# Reading a minibinder interface, mutation by mutation

The target was a hemerythrin-like domain-containing protein from Burkholderiales, possibly a single domain of it.

Target sequence: MSASLFDLLHESHEIQRQLCRRLTAARASTAQREQVFLQLKVELEAHAAAEERFLYVPLLMTDPGLSSSRHALSEHHQIEELCEELSVSDKQGEAWLDTAKRLGEKVRHHLKEEERKFFKVAGRILDVDKKDMLGRRYQKDLVRMRKKYAADYQRVDVSSAGEVVAAPR

Starting binder, 74 residues: QESARVKEVMDILKDLVKRRAKRFPGGDFDEALDELKDMIELLAAISPIPDAEEIMKSARKEFEESKEEIKKKR

The predicted pose of the binder on its target:
Amino acid sequence: MSASLFDLLHESHEIQRQLCRRLTAARASTAQREQVFLQLKVELEAHAAAEERFLYVPLLMTDPGLSSSRHALSEHHQIEELCEELSVSDKQGEAWLDTAKRLGEKVRHHLKEEERKFFKVAGRILDVDKKDMLGRRYQKDLVRMRKKYAADYQRVDVSSAGEVVAAPR
Amino acid sequence: QESARVKEVMDILKDLVKRRAKRFPGGDFDEALDELKDMIELLAAISPIPDAEEIMKSARKEFEESKEEIKKKR
């Protein structure tokens, strides 16, 4: 018995929710917040990449699917922009924490919208065989993208500390 | 019209993979082309995609221009 596409998507959503709560926990040190943010950024971007490929792209050829996909892709882009802002911001400042709270609010809103609306639209469009195939491909791609982004962000984290001081004004 | 819909969908796909490629130093545009090809093949299993080779040729040119743009900023 295999997990459904939507069960697999929801598993990542729960990881994202847990990381968002930890990101703004009142007693977290700056170092703990930075580590949680890296974990959250990896999960958000890996999930979005795999979800776009194996949920939203397959929906594009129908009017209801196109509408849902456009909205979700726009939300993914906004989340990516918030992640980039946090990546280049001073992690010790109150502005960083305010942006982290905005990211958490945006992620929570986006996940509810997907679970309440867009996954239902997808369920009406995709038959059982397609959902099974897409679920397997989503899961494989999620694992691949997690590894890719974790490796890249750790290398960039060391470089970004130097480049952020030198590049952004 | 069906042709207009396909064009709109392909533009969405190109922008999607191009945006992600730009997030990495030097750009991941070779991978973006592979991802675009995979997405087109996925959709082709559902509905015929006219001009797939022309779409890929156009994307390759566009991504090379984007790669050079990133090099100029660095």

The binder laid two helices and their connecting loop against a mostly helical site. There the target offered a hydrophobic patch, including Phe54, Val57, Pro58, Leu60 and Met61, alongside charged residues such as Glu52, Arg53, Glu80 and Lys148. All structures and binding outcomes here were computed, and none was measured. Each design was made from, and compared with, the best so far, called the incumbent.

## Design 1: R20W

Arg20, on the binder's first helix, packed against target Ala49 and formed a salt bridge with Glu52. Replacing it with tryptophan was predicted to impair binding. Trp20 hydrogen-bonded to Glu52 and leaned on Arg53, but the binder shifted, and its Leu42 left target Pro58. The bulky ring may have been a poor substitute for a charge pair.

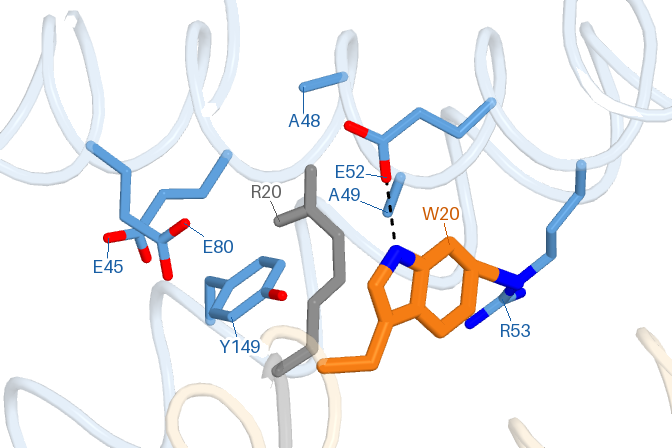
R20W beside target Glu52 and Arg53, with the old side chain gray, the new one orange and target residues blue. Dashes in these pictures mark polar contacts in a single prediction; the text follows the consensus of the predictions, so the two can differ.

## Design 2: R20Q

The same arginine, partner of target Glu52, became glutamine. This design ranked lower than the incumbent. Gln20 hydrogen-bonded to target Arg53, while binder Asp28 lost its salt bridge to Lys148. A neutral hydrogen bond apparently did not repay the lost ionic contacts.

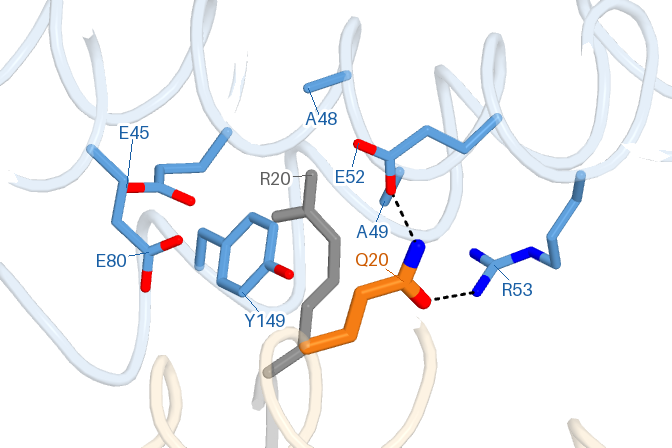
R20Q with target Ala49, Glu52 and Arg53.

## Design 3: R23I and F24H

Binder Arg23, late in the first helix, paired with target Glu80, and Phe24 in the loop rested against Lys148, Tyr149 and Asp152. Mutating both was predicted to be harmless, without displacing the incumbent. Ile23 only grazed Glu80 and Glu84, whereas His24 met Glu45 and Tyr149 and hydrogen-bonded to Tyr153. Either the original contacts mattered little, or gains and losses cancelled.

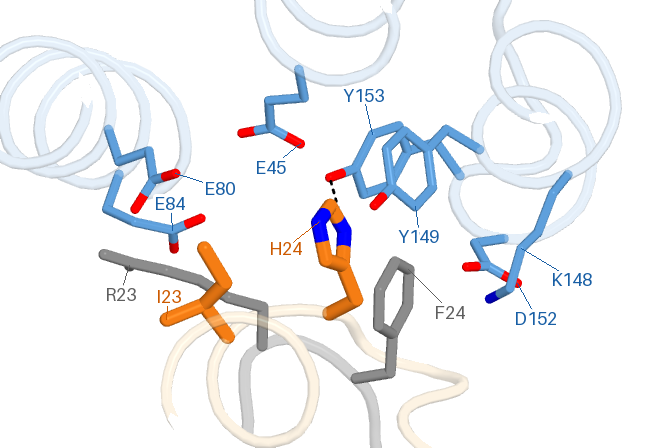
R23I and F24H among target Glu45, Glu80, Tyr149 and Tyr153.

## Design 4: L16Q and L42F

On the binder's first helix, Leu16 touched target Glu52; on the second, Leu42 lay against Phe54, Pro58 and Leu134. With both mutations, the modelled interaction was about as strong as before, and neither was kept. Gln16 hydrogen-bonded to Glu52 and the backbone of Ala49, and Phe42 settled against Met133, Leu134 and Arg137. The pair seemed to exchange one workable set of contacts for another.

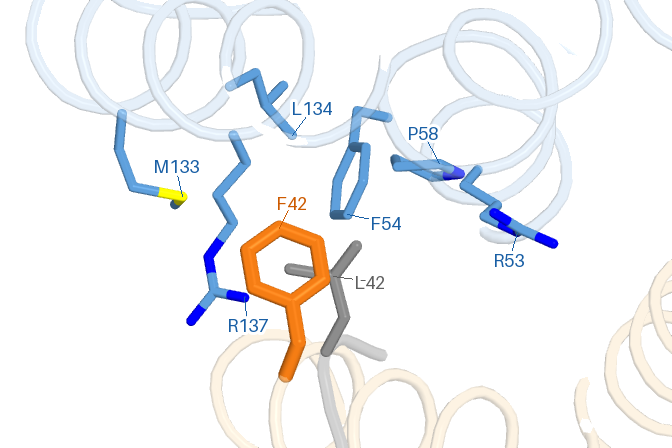
L42F near target Phe54, Pro58, Met133, Leu134 and Arg137.

## Design 5: R5M

Near the binder's amino terminus, Arg5 formed a salt bridge with target Asp63 and touched Leu66. Methionine here ranked level with the incumbent and was set aside. It spread across target Met61, Thr62, Asp63 and Leu66, suggesting that packing could stand in for the charge pair.

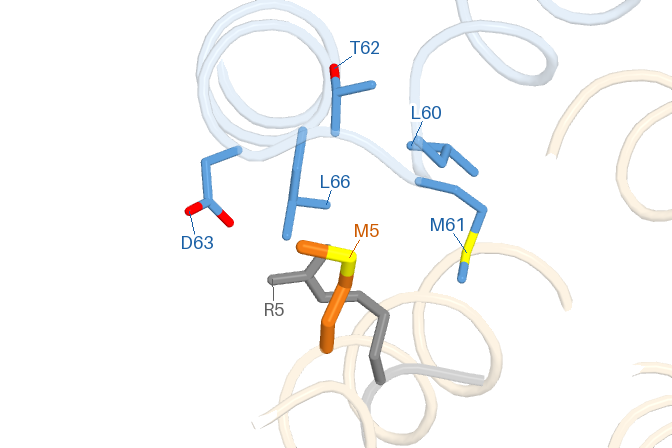
R5M alongside target Met61, Thr62, Asp63 and Leu66.

## Design 6: R5H and R23V

Binder Arg5 and Arg23, paired with target Asp63 and Glu80 respectively, were replaced together. Predicted binding scarcely moved, so the incumbent stayed. His5 hydrogen-bonded to Asp63 and the backbone of Leu60, and Val23 packed against Tyr149. Neither original salt bridge looked essential, at least with these substitutes.

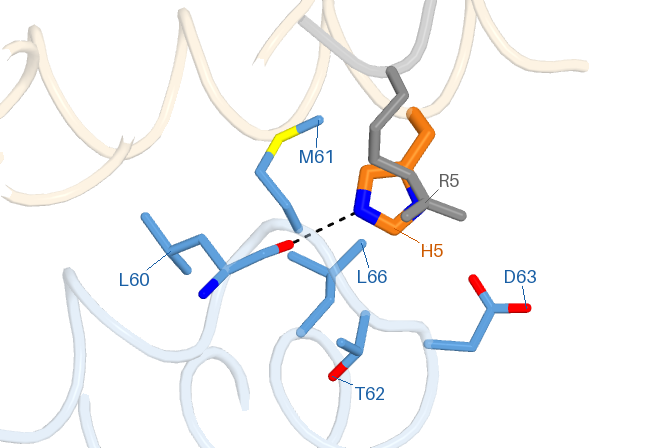
R5H with target Leu60, Met61, Asp63 and Leu66.

## Design 7: R20F

Phenylalanine took the place of binder Arg20, which had contacted target Ala49 and Glu52. The modelled interaction got weaker. The ring merely brushed Arg53 and Met145, and binder Asp28 again lost target Lys148. Phe20 probably surrendered a salt bridge while burying little surface in return.

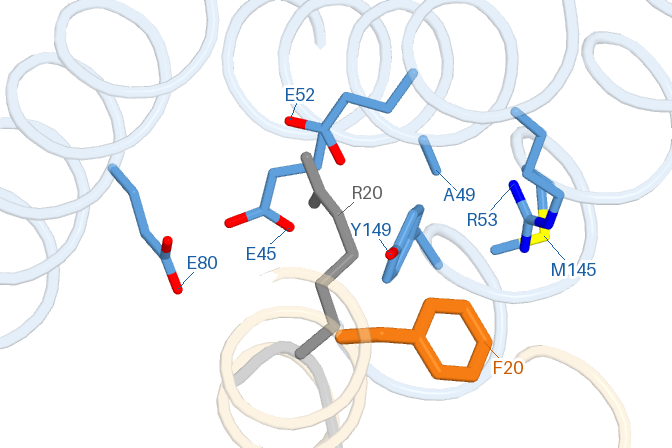
R20F near target Glu52, Arg53 and Met145.

## Design 8: I12L

Ile12, on the binder's first helix, packed against target Leu60. Its isomer leucine made no appreciable difference to the ranking and was not adopted. Leu12 reached target Leu73 instead, plausibly an even trade of hydrophobic neighbours.

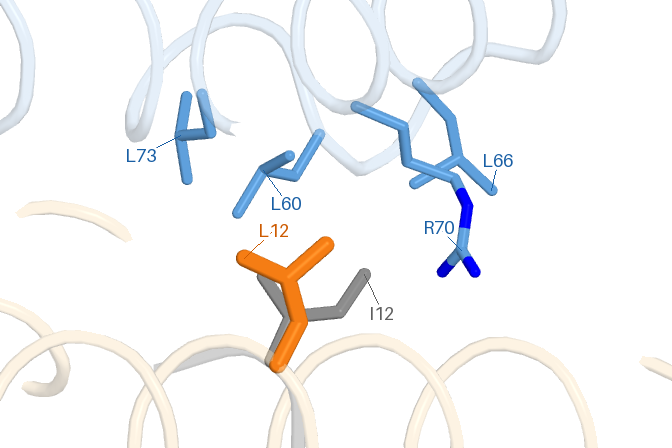
I12L with target Leu60 and Leu73.

## Design 9: R23E and F24V

These mutations replaced binder Arg23, partner of target Glu80, and Phe24, which touched Lys148, Tyr149 and Asp152. Together they were predicted to be harmful. Glu23 hydrogen-bonded to Tyr149 but sat close to the like-charged Glu80, and Val24 retained only Lys148. Repulsion is a reasonable suspect, since designs with neutral residues at 23 had held level, but the smaller side chain at 24 could have contributed.

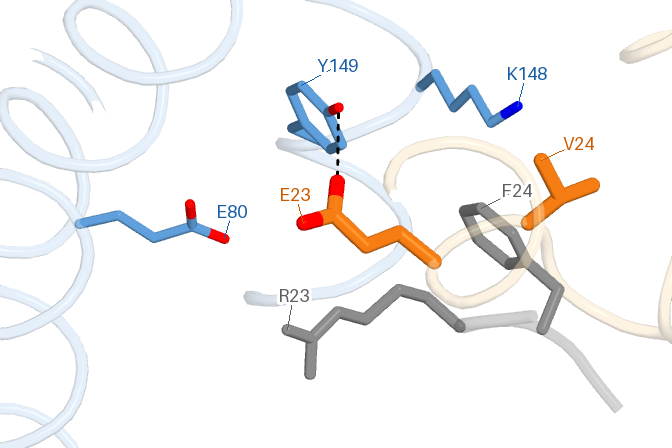
R23E and F24V with target Glu80, Lys148 and Tyr149, the old binder overlaid on the new pose.

## Design 10: R20D and F24V

Binder Arg20, paired with target Glu52, became aspartate, while Phe24, lying against Lys148, Tyr149 and Asp152, became valine. The combination was predicted to improve binding and became the incumbent.

Asp20 formed a salt bridge with target Arg53, packed against Met145 and hydrogen-bonded to Tyr149. Val24 touched Lys148, and binder Arg23 gained contact with Tyr149. With acidic Glu52 beside basic Arg53, the target offered a partner for either charge, and a short carboxylate may have suited it better by also engaging the tyrosine. This comparison alone could not divide the credit between the mutations.

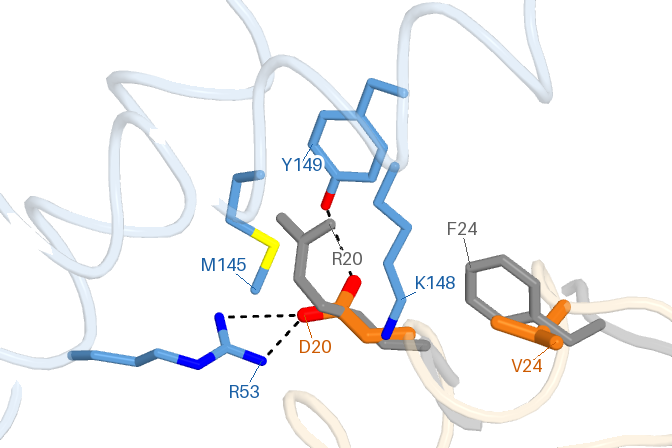
R20D and F24V with target Arg53, Met145, Lys148 and Tyr149, the old binder overlaid on the new pose.

## Design 11: D20Q

With Val24 retained, glutamine replaced the binder's new Asp20, which had engaged target Arg53, Met145 and Tyr149. The design ranked far lower. Gln20 hydrogen-bonded to Glu52 and Arg53 but gave up the salt bridge and the contacts with Met145 and Tyr149. This isolated position 20 and suggested that aspartate's charge and short reach mattered, beyond mere polarity.

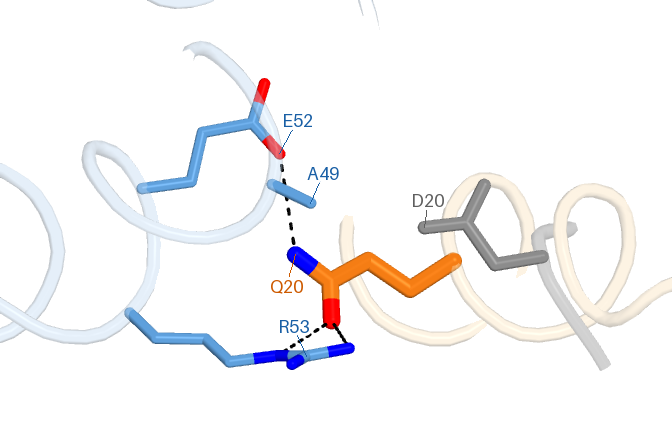
D20Q near target Ala49, Glu52 and Arg53, the old binder overlaid on the new pose.

## Design 12: V17E

Val17, on the binder's first helix, made only glancing contact with target Arg53. Glutamate there was predicted to impair binding severely. Glu17 found no lasting target partner, and the pose moved: binder Asp20 lost Met145 and Tyr149, and Glu35 lost its salt bridge to Arg53. Valine's own contacts could not explain so large an effect; perhaps it supported the packing of the binder's helices.

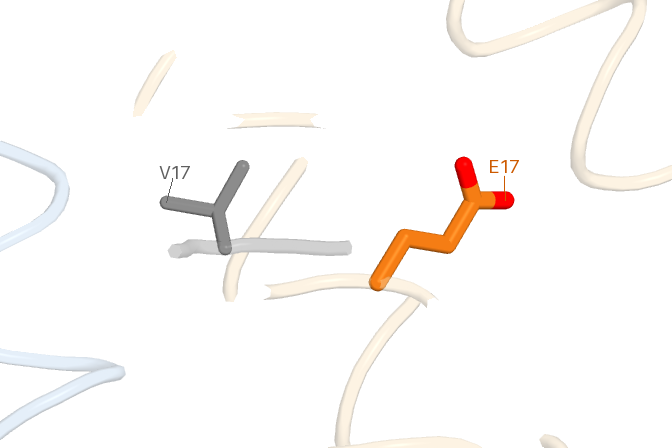
V17E with the old binder overlaid on the new pose and no target residue near enough to draw.

## Design 13: V9A

Binder Val9, on the first helix, sat against target Leu60 and Met61. When it was trimmed to alanine, the modelled interaction got stronger, making this the new incumbent. Ala9 kept both neighbours, while binder Arg5 gained contact with Thr62 and Leu16 with Arg53. The smaller side chain may have let the helix settle more snugly.

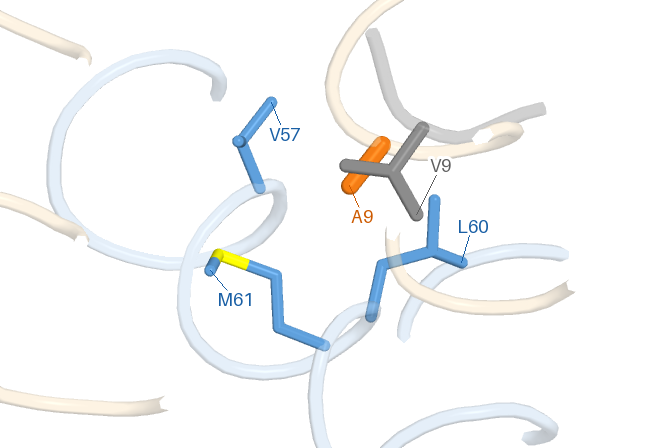
V9A facing target Val57, Leu60 and Met61.

## Design 14: E35D

On the binder's second helix, Glu35 formed salt bridges with target Arg53 and Arg144, close to the like-charged Asp141. Shortening it to aspartate was predicted to be very harmful. Asp35 kept the same partners, yet the binder shifted, and its Asp20 lost hydrogen bonds to Lys148 and Tyr149. Holding the arginines with a shorter side chain may have pulled the rest of the interface out of position.

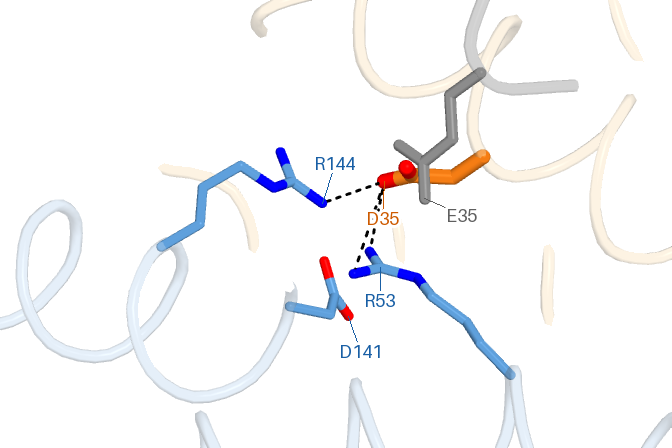
E35D among target Arg53, Asp141 and Arg144.

## Design 15: I46S

Ile46, toward the end of the binder's second helix, packed against target Pro58 and Lys130. The serine variant ranked far below the incumbent. Ser46 held no consistent target contact, the pose changed, and binder Asp20 again lost its hydrogen bonds to Lys148 and Tyr149. A small polar residue probably could not replace this hydrophobic anchor.

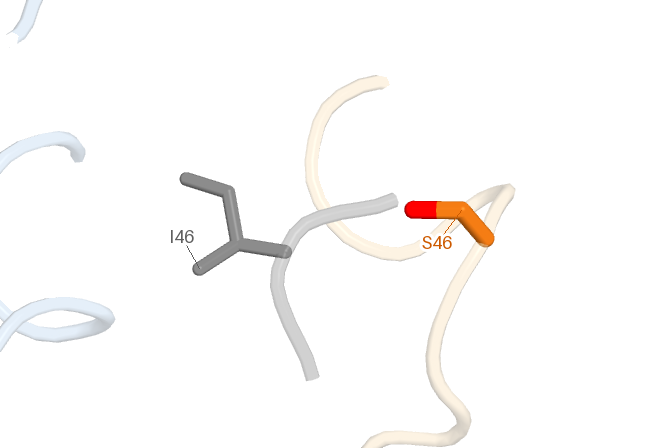
I46S with the old binder overlaid on the new pose and no target residue within drawing range.

## The best design

Design 13, carrying V9A, R20D and F24V, ranked far above the starting binder, and its interface was predicted with confidence.

Its sequence: QESARVKEAMDILKDLVKRDAKRVPGGDFDEALDELKDMIELLAAISPIPDAEEIMKSARKEFEESKEEIKKKR

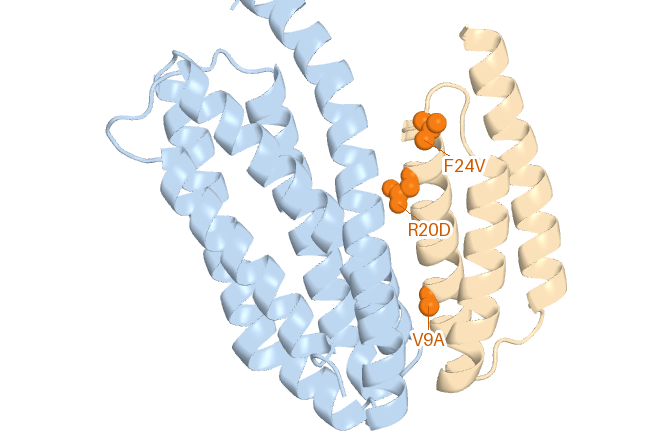
The whole final complex, with the target pale blue, the binder pale orange and side chains that differ from the start as orange spheres.

## What this target wants

The predictions favored an acidic pair around target Arg53: binder Asp20, which also reached Met145, Lys148 and Tyr149, and Glu35, which also reached Arg144. On the hydrophobic patch they favored a small alanine at binder position 9, against Leu60 and Met61, and a substantial nonpolar side chain at 46, against Pro58 and Lys130. Binder Met39 and Leu43 added packing nearby, though neither was varied.

Binder positions 5 and 12 tolerated the alternatives tried, as did 16, 23, 24 and 42 in certain paired mutations. Val24 was carried forward without ever being tested alone.

The predictions argued against glutamine or aromatic residues at 20, glutamate at 17, aspartate at 35 and serine at 46, and less certainly against glutamate at 23, near target Glu80. Mutations at 17, 35 and 46 all disturbed the contacts of Asp20, so the favored designs were those that preserved the placement of the whole binder.